The target is the flagellar assembly factor FliW from Brevibacillus.

Target sequence: MTEPVDRLKPLKVFFEEGLPGFHEYHFFQLQQPEPGSPYFVLTSLDNPSIELGAIDPFHFFPSYEFTLSEYDKDRMRIGEESSIIIVNIVTLHPDGLVTVNLKAPVVINLENRMAKQIILNEEKYPIRQPLFTVQSKVAQE

Starting antibody Fv, each chain numbered sequentially: VH: QVQLVQSGAEMKKPGASVKVSCKASGYTSTNLVIHWVRQAPGQGLEWMGWINVNIGYANYAQKFQDWVTMTRDTSINTAYMELRLRSDDTAVYYCARDAEDGGEIYIADWGQGTLVTVSS VL: DIQMTQSPSFLSASVGDRVTITCRASQGILDYLAWYQQKPGKAPKLLIYAADKLERGVPSRFGGSGSGTEFTLTISSLQPEDFATYYCQQHYLGTATFGPGTKVEIK

Backbone model:
Amino acid sequence: MTEPVDRLKPLKVFFEEGLPGFHEYHFFQLQQPEPGSPYFVLTSLDNPSIELGAIDPFHFFPSYEFTLSEYDKDRMRIGEESSIIIVNIVTLHPDGLVTVNLKAPVVINLENRMAKQIILNEEKYPIRQPLFTVQSKVAQE
Amino acid sequence: QVQLVQSGAEMKKPGASVKVSCKASGYTSTNLVIHWVRQAPGQGLEWMGWINVNIGYANYAQKFQDWVTMTRDTSINTAYMELRLRSDDTAVYYCARDAEDGGEIYIADWGQGTLVTVSS
Amino acid sequence: DIQMTQSPSFLSASVGDRVTITCRASQGILDYLAWYQQKPGKAPKLLIYAADKLERGVPSRFGGSGSGTEFTLTISSLQPEDFATYYCQQHYLGTATFGPGTKVEIK
């Protein structure tokens, strides 16, 4: 590859079955608030009040791994040479702890912009893996 | 049994480059993540960065960002570290495999080390 | 960058002694801390990960504790094979810096 594509421009992605918990919402915009950072935001284009923080799991958990099922590969048209990215959704808790859902990666096929949140069958990864703590002075809900 | 086998010792002059290899075998995970750590004679351990051999992602320690290059060859489960040498870069260079168990990160498997000697 | 410090830099002790080594991080790192043992001419060996979890095959006389910015490695009864240099390492937010080491020698 002779041209750099190491920064992600805002990317519209399609969840054929929606996100778990948000099955009505199919179109999201994925973006990096800071170019090149491991932090992402998914914003629903169907309902802009739905905004989800996400991270590049391989940056924070370098050995993070899972196997896509043949069913999911077929549905998403993922082959050996497909370009995909993985992001995992984060949650801010009332005590200031931010956790990442390592059990449910979001897989995005960059070639066709299809996306799906995969629920891993393995008991290996937690839903609420600690990531960092913030000191919030903004109105907490 | 997990093994990380590094290339042999090197004797180099300042300004030359060295490329150290690290071939992994016997691990059961699908991803292979290799850290590079150096140790100058009589000194402590200095983390240089890591590379995911399968995905090609690399993260460098800030000190090494502009001067070390990490590469890989997925087909032979091998990581490489390349460095343009200065006179003070004499050290043992280790590779080590990053592993995790359910989000708990640890580095348990280490290569034998590669002594790189820089002499004028 | 997260800087790690260790104290003491050097420790002289007798077989059977209880040994305590402290590691400090320049910012909070939750429990993302590991401890390693290194003997001369050998690669480091993992002892403790996640601040307090004992690696498989490591003797139970080794223990780790702490979270946030201050961590401790304890050897409850020092054995002849424990004379080595001990390093802490943070593994927080994608980096993996080491402390400067603590050398444990026989008195």

Every structure and outcome here is a computational prediction, with no lab measurement behind it.

## Candidate L:G94N

If L:G94N were the only change to the starting design, our first reference, would predicted binding stay the same?

Result: No, it would fall sharply. The light-chain glycine only grazes H59 and F60 (unprefixed residues are FliW's), and asparagine yields no reliable pose. The loop may need glycine's small size or backbone freedom.

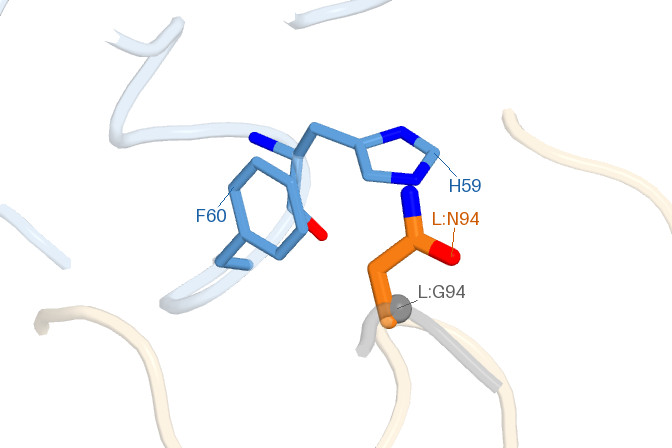
L:G94N overlaid on the reference pose near H59 and F60, with the old residue gray, the new orange and the target blue. Dashes in these pictures mark polar contacts in a single prediction; the description keeps to bonds found in a majority of the models.

## Candidate L:Y32F

True or false: L:Y32F weakens predicted binding.

Result: True, and badly. Tyrosine rests against F61 and hydrogen bonds to Q129 and the P130 backbone. Phenylalanine keeps the ring but cannot be placed with confidence, which points to the missing hydroxyl.

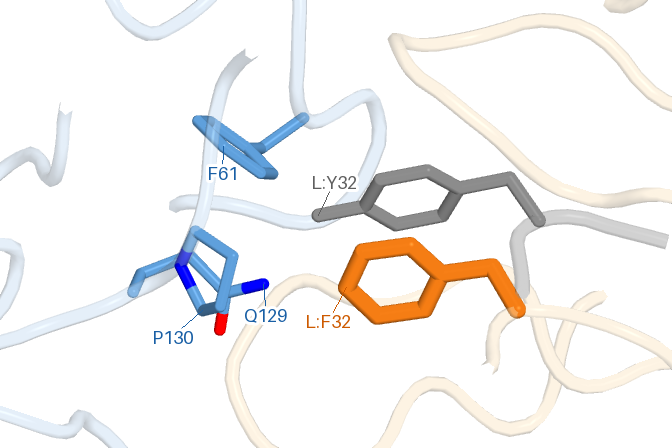
L:Y32F with F61, Q129 and P130.

## Candidate H:V33L

Is H:V33L tolerated without loss of predicted affinity?

Result: No, much is lost. This heavy-chain valine packs against P62, and leucine leaves the binding mode uncertain. Both are hydrophobic, so the fit probably depends on size and shape.

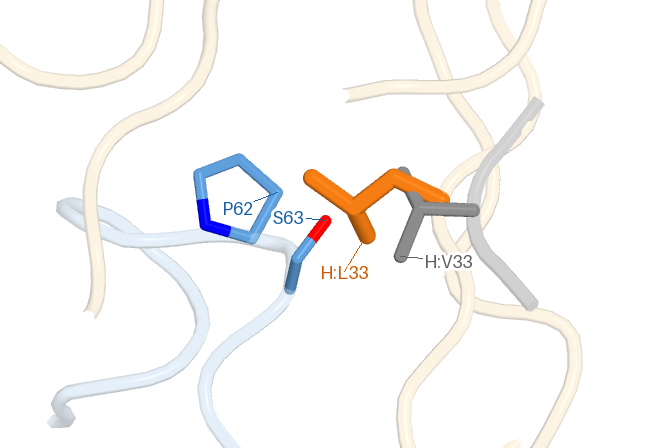
H:V33L overlaid on the reference pose near P62 and S63.

## Candidate L:L30Y

With L:L30Y alone, would modelled binding hold steady?

Result: No, it would drop steeply. Leucine lies against P130, whereas tyrosine gives no convincing complex. A rigid aromatic ring may be too bulky here.

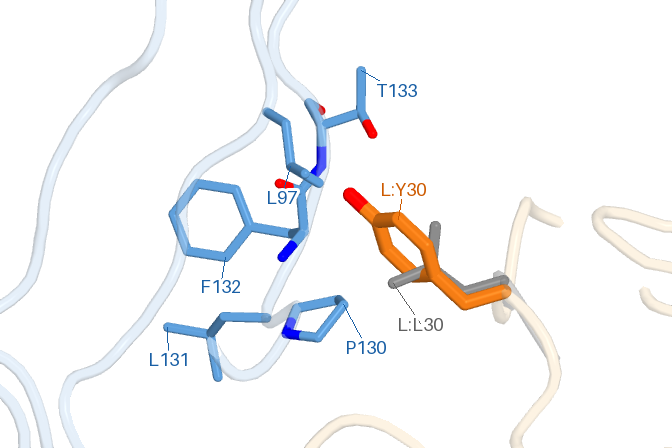
L:L30Y overlaid on the reference pose near P130, L131 and F132.

## Candidate H:Y57R

True or false: with H:Y57R, predicted binding falls below the reference.

Result: False; it is far better. Tyrosine's packing on F58 gives way to a salt bridge with D56, and L:Y92 gains a hydrogen bond to the L131 backbone. Pairing a long, positive side chain with the target's aspartate likely drives the gain. This becomes the reference.

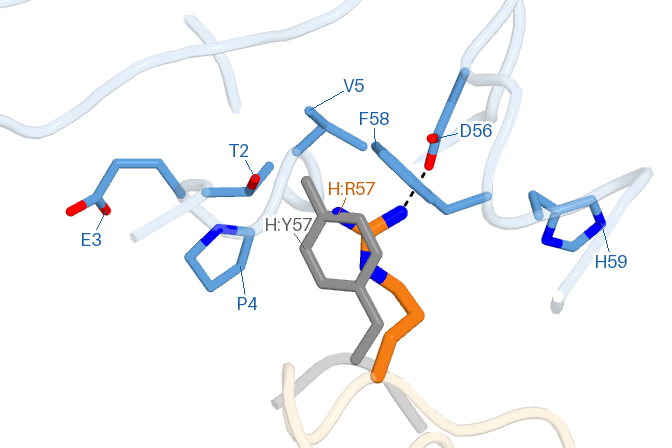
H:Y57R with D56, F58 and their neighbors.

## Candidate H:T30P

Can the reference take H:T30P without losing computed affinity?

Result: Yes, affinity is about the same. Threonine's backbone hydrogen bond to E65 is replaced by proline packing on that residue, apparently an even trade. With no gain, the reference keeps threonine.

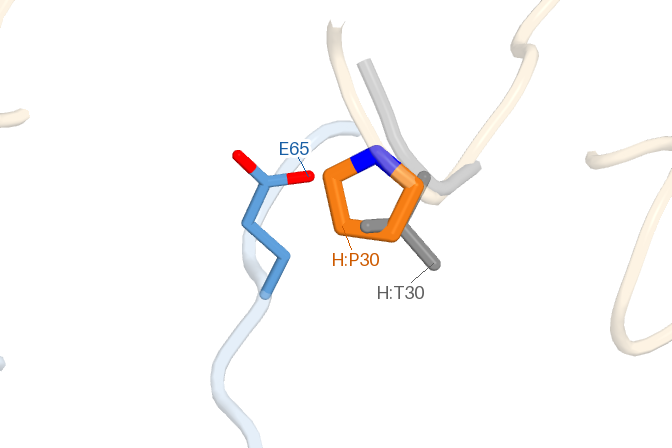
H:T30P with E65.

## Candidate H:I55V

If H:I55V were the only difference, would predicted binding stay the same?

Result: Yes, roughly. Isoleucine touches F58, while the shorter valine has no consistent partner, so this contact seems to contribute little. The reference is unchanged.

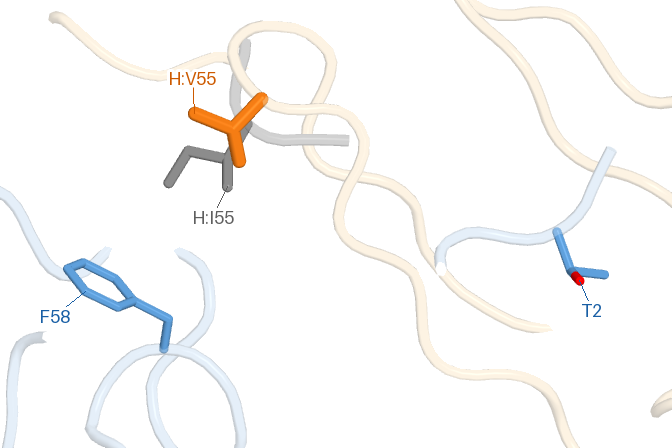
H:I55V with T2 and F58.

## Candidate L:L93I

True or false: L:L93I is expected to bind less well than the reference.

Result: True, far less well. Leucine nestles against F60 and L131, but its isomer finds no dependable pose. Isoleucine branches closer to the backbone, which may spoil the fit against this hydrophobic patch.

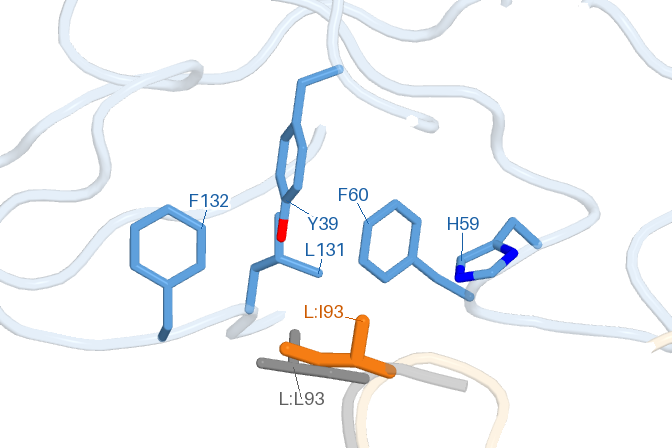
L:L93I with F60, L131 and surrounding residues.

## Candidate H:D98S

Is predicted affinity preserved with H:D98S?

Result: No, it falls a long way. Aspartate hydrogen bonds to S63 through both side chain and backbone; serine hardly reaches it. H:N31 and H:R57 pick up contacts, but H:T30 loses its bond to E65 and H:E100 its salt bridge to K124. Serine is probably too short to anchor the loop.

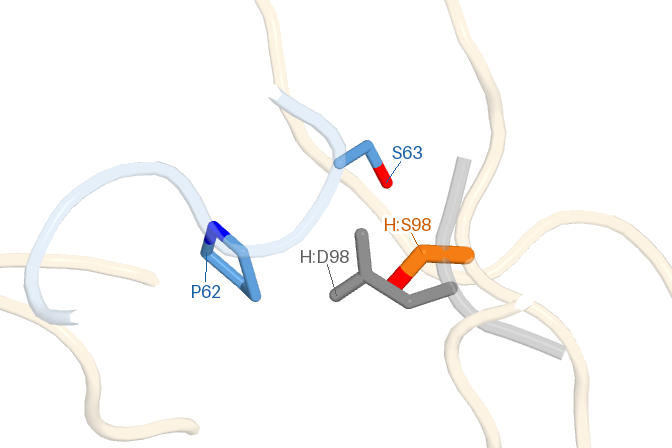
H:D98S with P62 and S63.

## Candidate H:D98L

Would H:D98L leave modelled binding where it is?

Result: No, it would be much weaker, with no trustworthy pose. Leucine is close to aspartate in size, but its side chain cannot hydrogen bond to S63. The site seems to need polarity as well as reach.

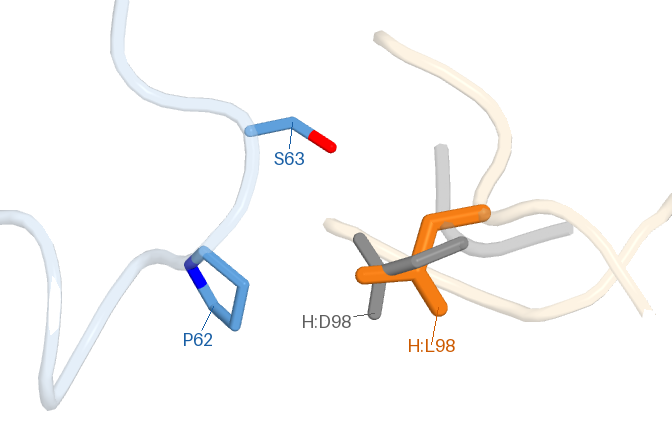
H:D98L with P62 and S63.

## Candidate H:G103E

True or false: H:G103E costs predicted affinity.

Result: True, a great deal. Glycine's backbone hydrogen bond to Q129 becomes a packing contact. H:I105 gains contact with P62, but H:D98 loses its backbone bond to S63 and H:E100 its bond to Y125. Making room for a large, charged side chain may distort CDR-H3.

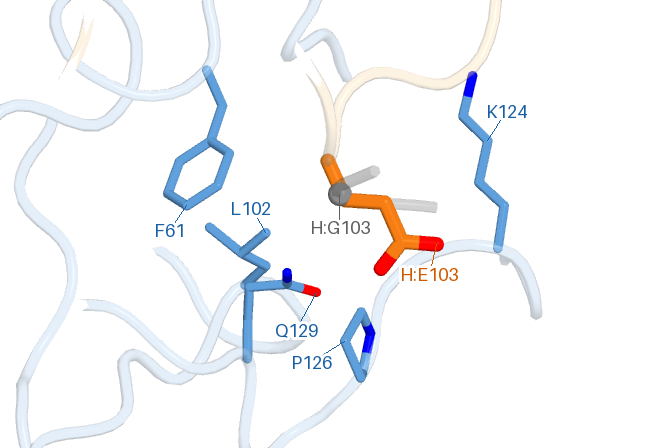
H:G103E with Q129, F61, K124 and their neighbors.

## Candidate L:L30I

Is L:L30I tolerated without a drop in computed affinity?

Result: Yes, with little change. Leucine contacts P130 and L131, isoleucine contacts P130 and F132, and L:Y92 loses its bond to L131. Given the tyrosine result, a medium-sized aliphatic residue seems to suit this spot. Leucine stays in the reference.

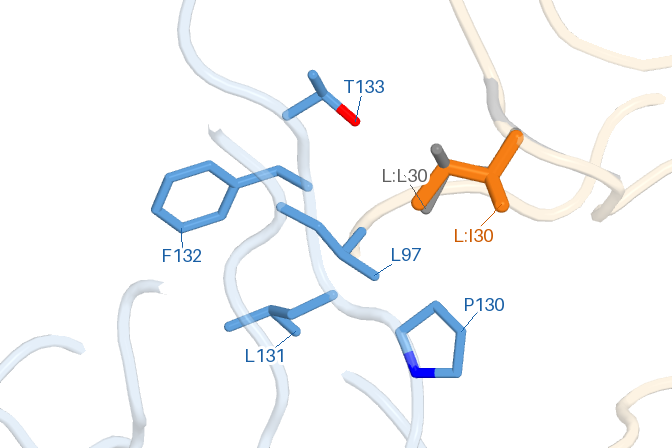
L:L30I with P130, L131 and F132.

## Candidate H:V33G

With only H:V33G changed, would predicted binding remain the same?

Result: No, it would decline sharply. Glycine removes the side chain that meets P62, and no clear pose emerges. Since leucine also fares poorly, valine's size appears closely matched to the space.

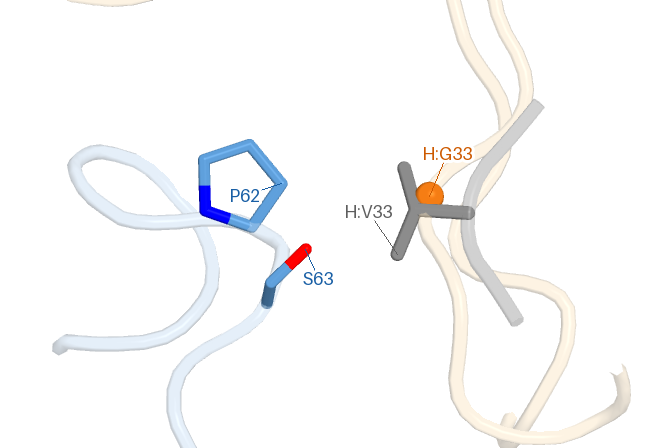
H:V33G overlaid on the reference pose near P62 and S63.

## Candidate H:I105Q

True or false: H:I105Q lowers modelled affinity.

Result: False; affinity improves. Glutamine packs against F61 as isoleucine does, and H:E100 gains packing on K124. Meanwhile, hydrogen bonds from H:N31 to Y64 and H:G103 to Q129 disappear, as does L:Y92's contact with F132. These shifts do not readily explain the gain. The substitution joins H:Y57R in the reference.

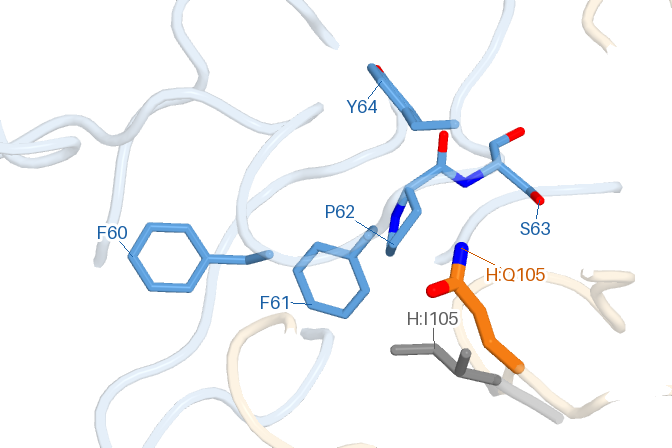
H:I105Q with F61, P62, S63 and adjacent residues.

## Candidate H:E100G

Does predicted affinity survive H:E100G?

Result: Yes, it is about level. Glutamate packs on S63, K124 and Y125, with a salt bridge to K124 and a hydrogen bond to Y125. Glycine merely brushes S63, though H:G103 regains its bond to Q129. Exposed polar contacts may add little because they compete with water. The reference keeps glutamate.

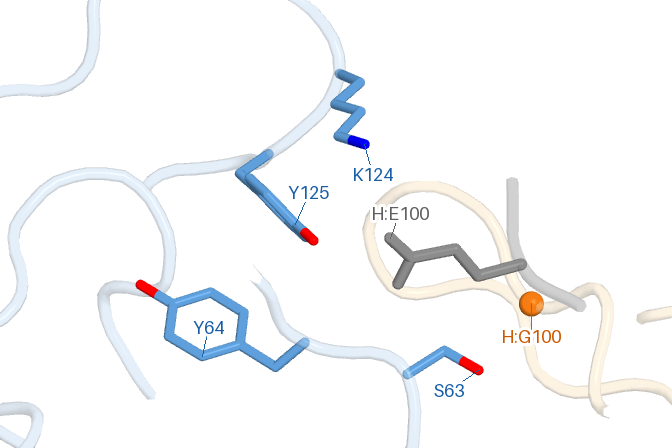
H:E100G with S63, K124 and Y125.

## Candidate H:R57M

If H:R57M were the sole substitution, would computed binding be unchanged?

Result: No, it would be far weaker, and the pose becomes uncertain. Methionine is long and flexible like arginine but cannot form the salt bridge to D56, supporting the idea that charge explains arginine's advantage.

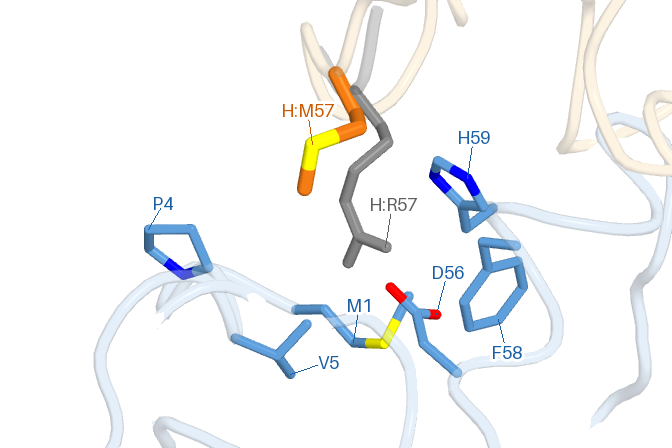
H:R57M overlaid on the reference pose near D56, F58 and H59.

## Candidate H:D98N

True or false: with H:D98N, predicted binding falls short of the reference.

Result: False; it is better. In the current reference, aspartate holds S63 by its side chain alone; asparagine does so by its backbone too. The H:N31 bond to Y64 and the H:G103 bond to Q129 return, and H:Q105 gains packing on P62, while L:Y32 loses contact with F61 and L:Y92 its bond to L131. Unlike serine or leucine, asparagine keeps both reach and polarity, and its neutral amide may be easier to bury. It is carried forward.

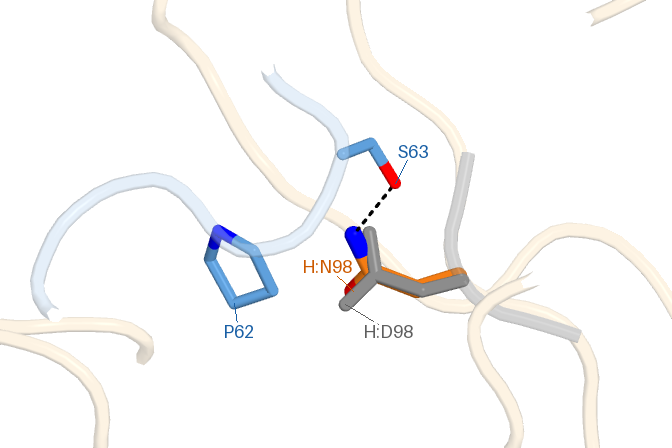
H:D98N with P62 and S63.

## What FliW wants from a binder

The best design is H:Y57R/H:D98N/H:I105Q, with a confidently modelled interface and far better predicted binding than the start.

Final sequence: VH: QVQLVQSGAEMKKPGASVKVSCKASGYTSTNLVIHWVRQAPGQGLEWMGWINVNIGRANYAQKFQDWVTMTRDTSINTAYMELRLRSDDTAVYYCARNAEDGGEQYIADWGQGTLVTVSS VL: DIQMTQSPSFLSASVGDRVTITCRASQGILDYLAWYQQKPGKAPKLLIYAADKLERGVPSRFGGSGSGTEFTLTISSLQPEDFATYYCQQHYLGTATFGPGTKVEIK

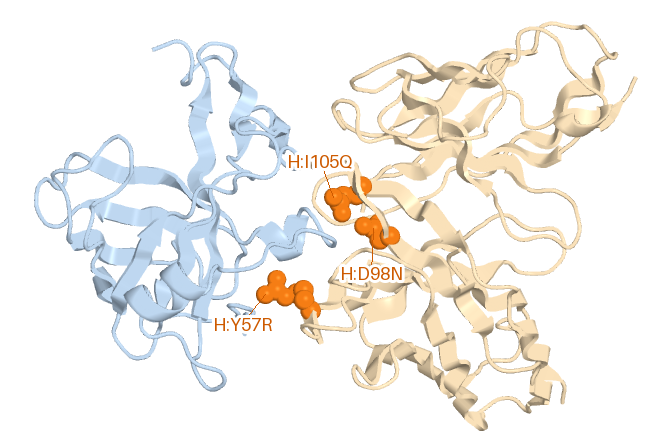
The final complex, with FliW pale blue, the binder pale orange and the substituted side chains as orange spheres.

The predictions favor arginine at H:57 to pair with D56, and a polar side chain of the right length at H:98, preferably asparagine, to hold S63. They also favor glutamine at H:105, which in the final model packs on F61 and P62 and hydrogen bonds to the S63 backbone.

The hydrophobic contacts appear to depend on shape: valine at H:33 against P62, leucine at L:93 against F60 and L131, and leucine or isoleucine at L:30 against P130. L:Y32 seems to need its hydroxyl for Q129 and the P130 backbone. H:W50 also lies against H59 and P62, but its importance is untested. H:30, H:55 and H:100 each accept the one alternative tried.

The predictions argue against replacing the glycines at L:94 and H:103 with larger polar residues, resizing H:V33, putting tyrosine at L:30 or isoleucine at L:93, and removing the charge at H:57 or the hydrogen-bonding reach at H:98.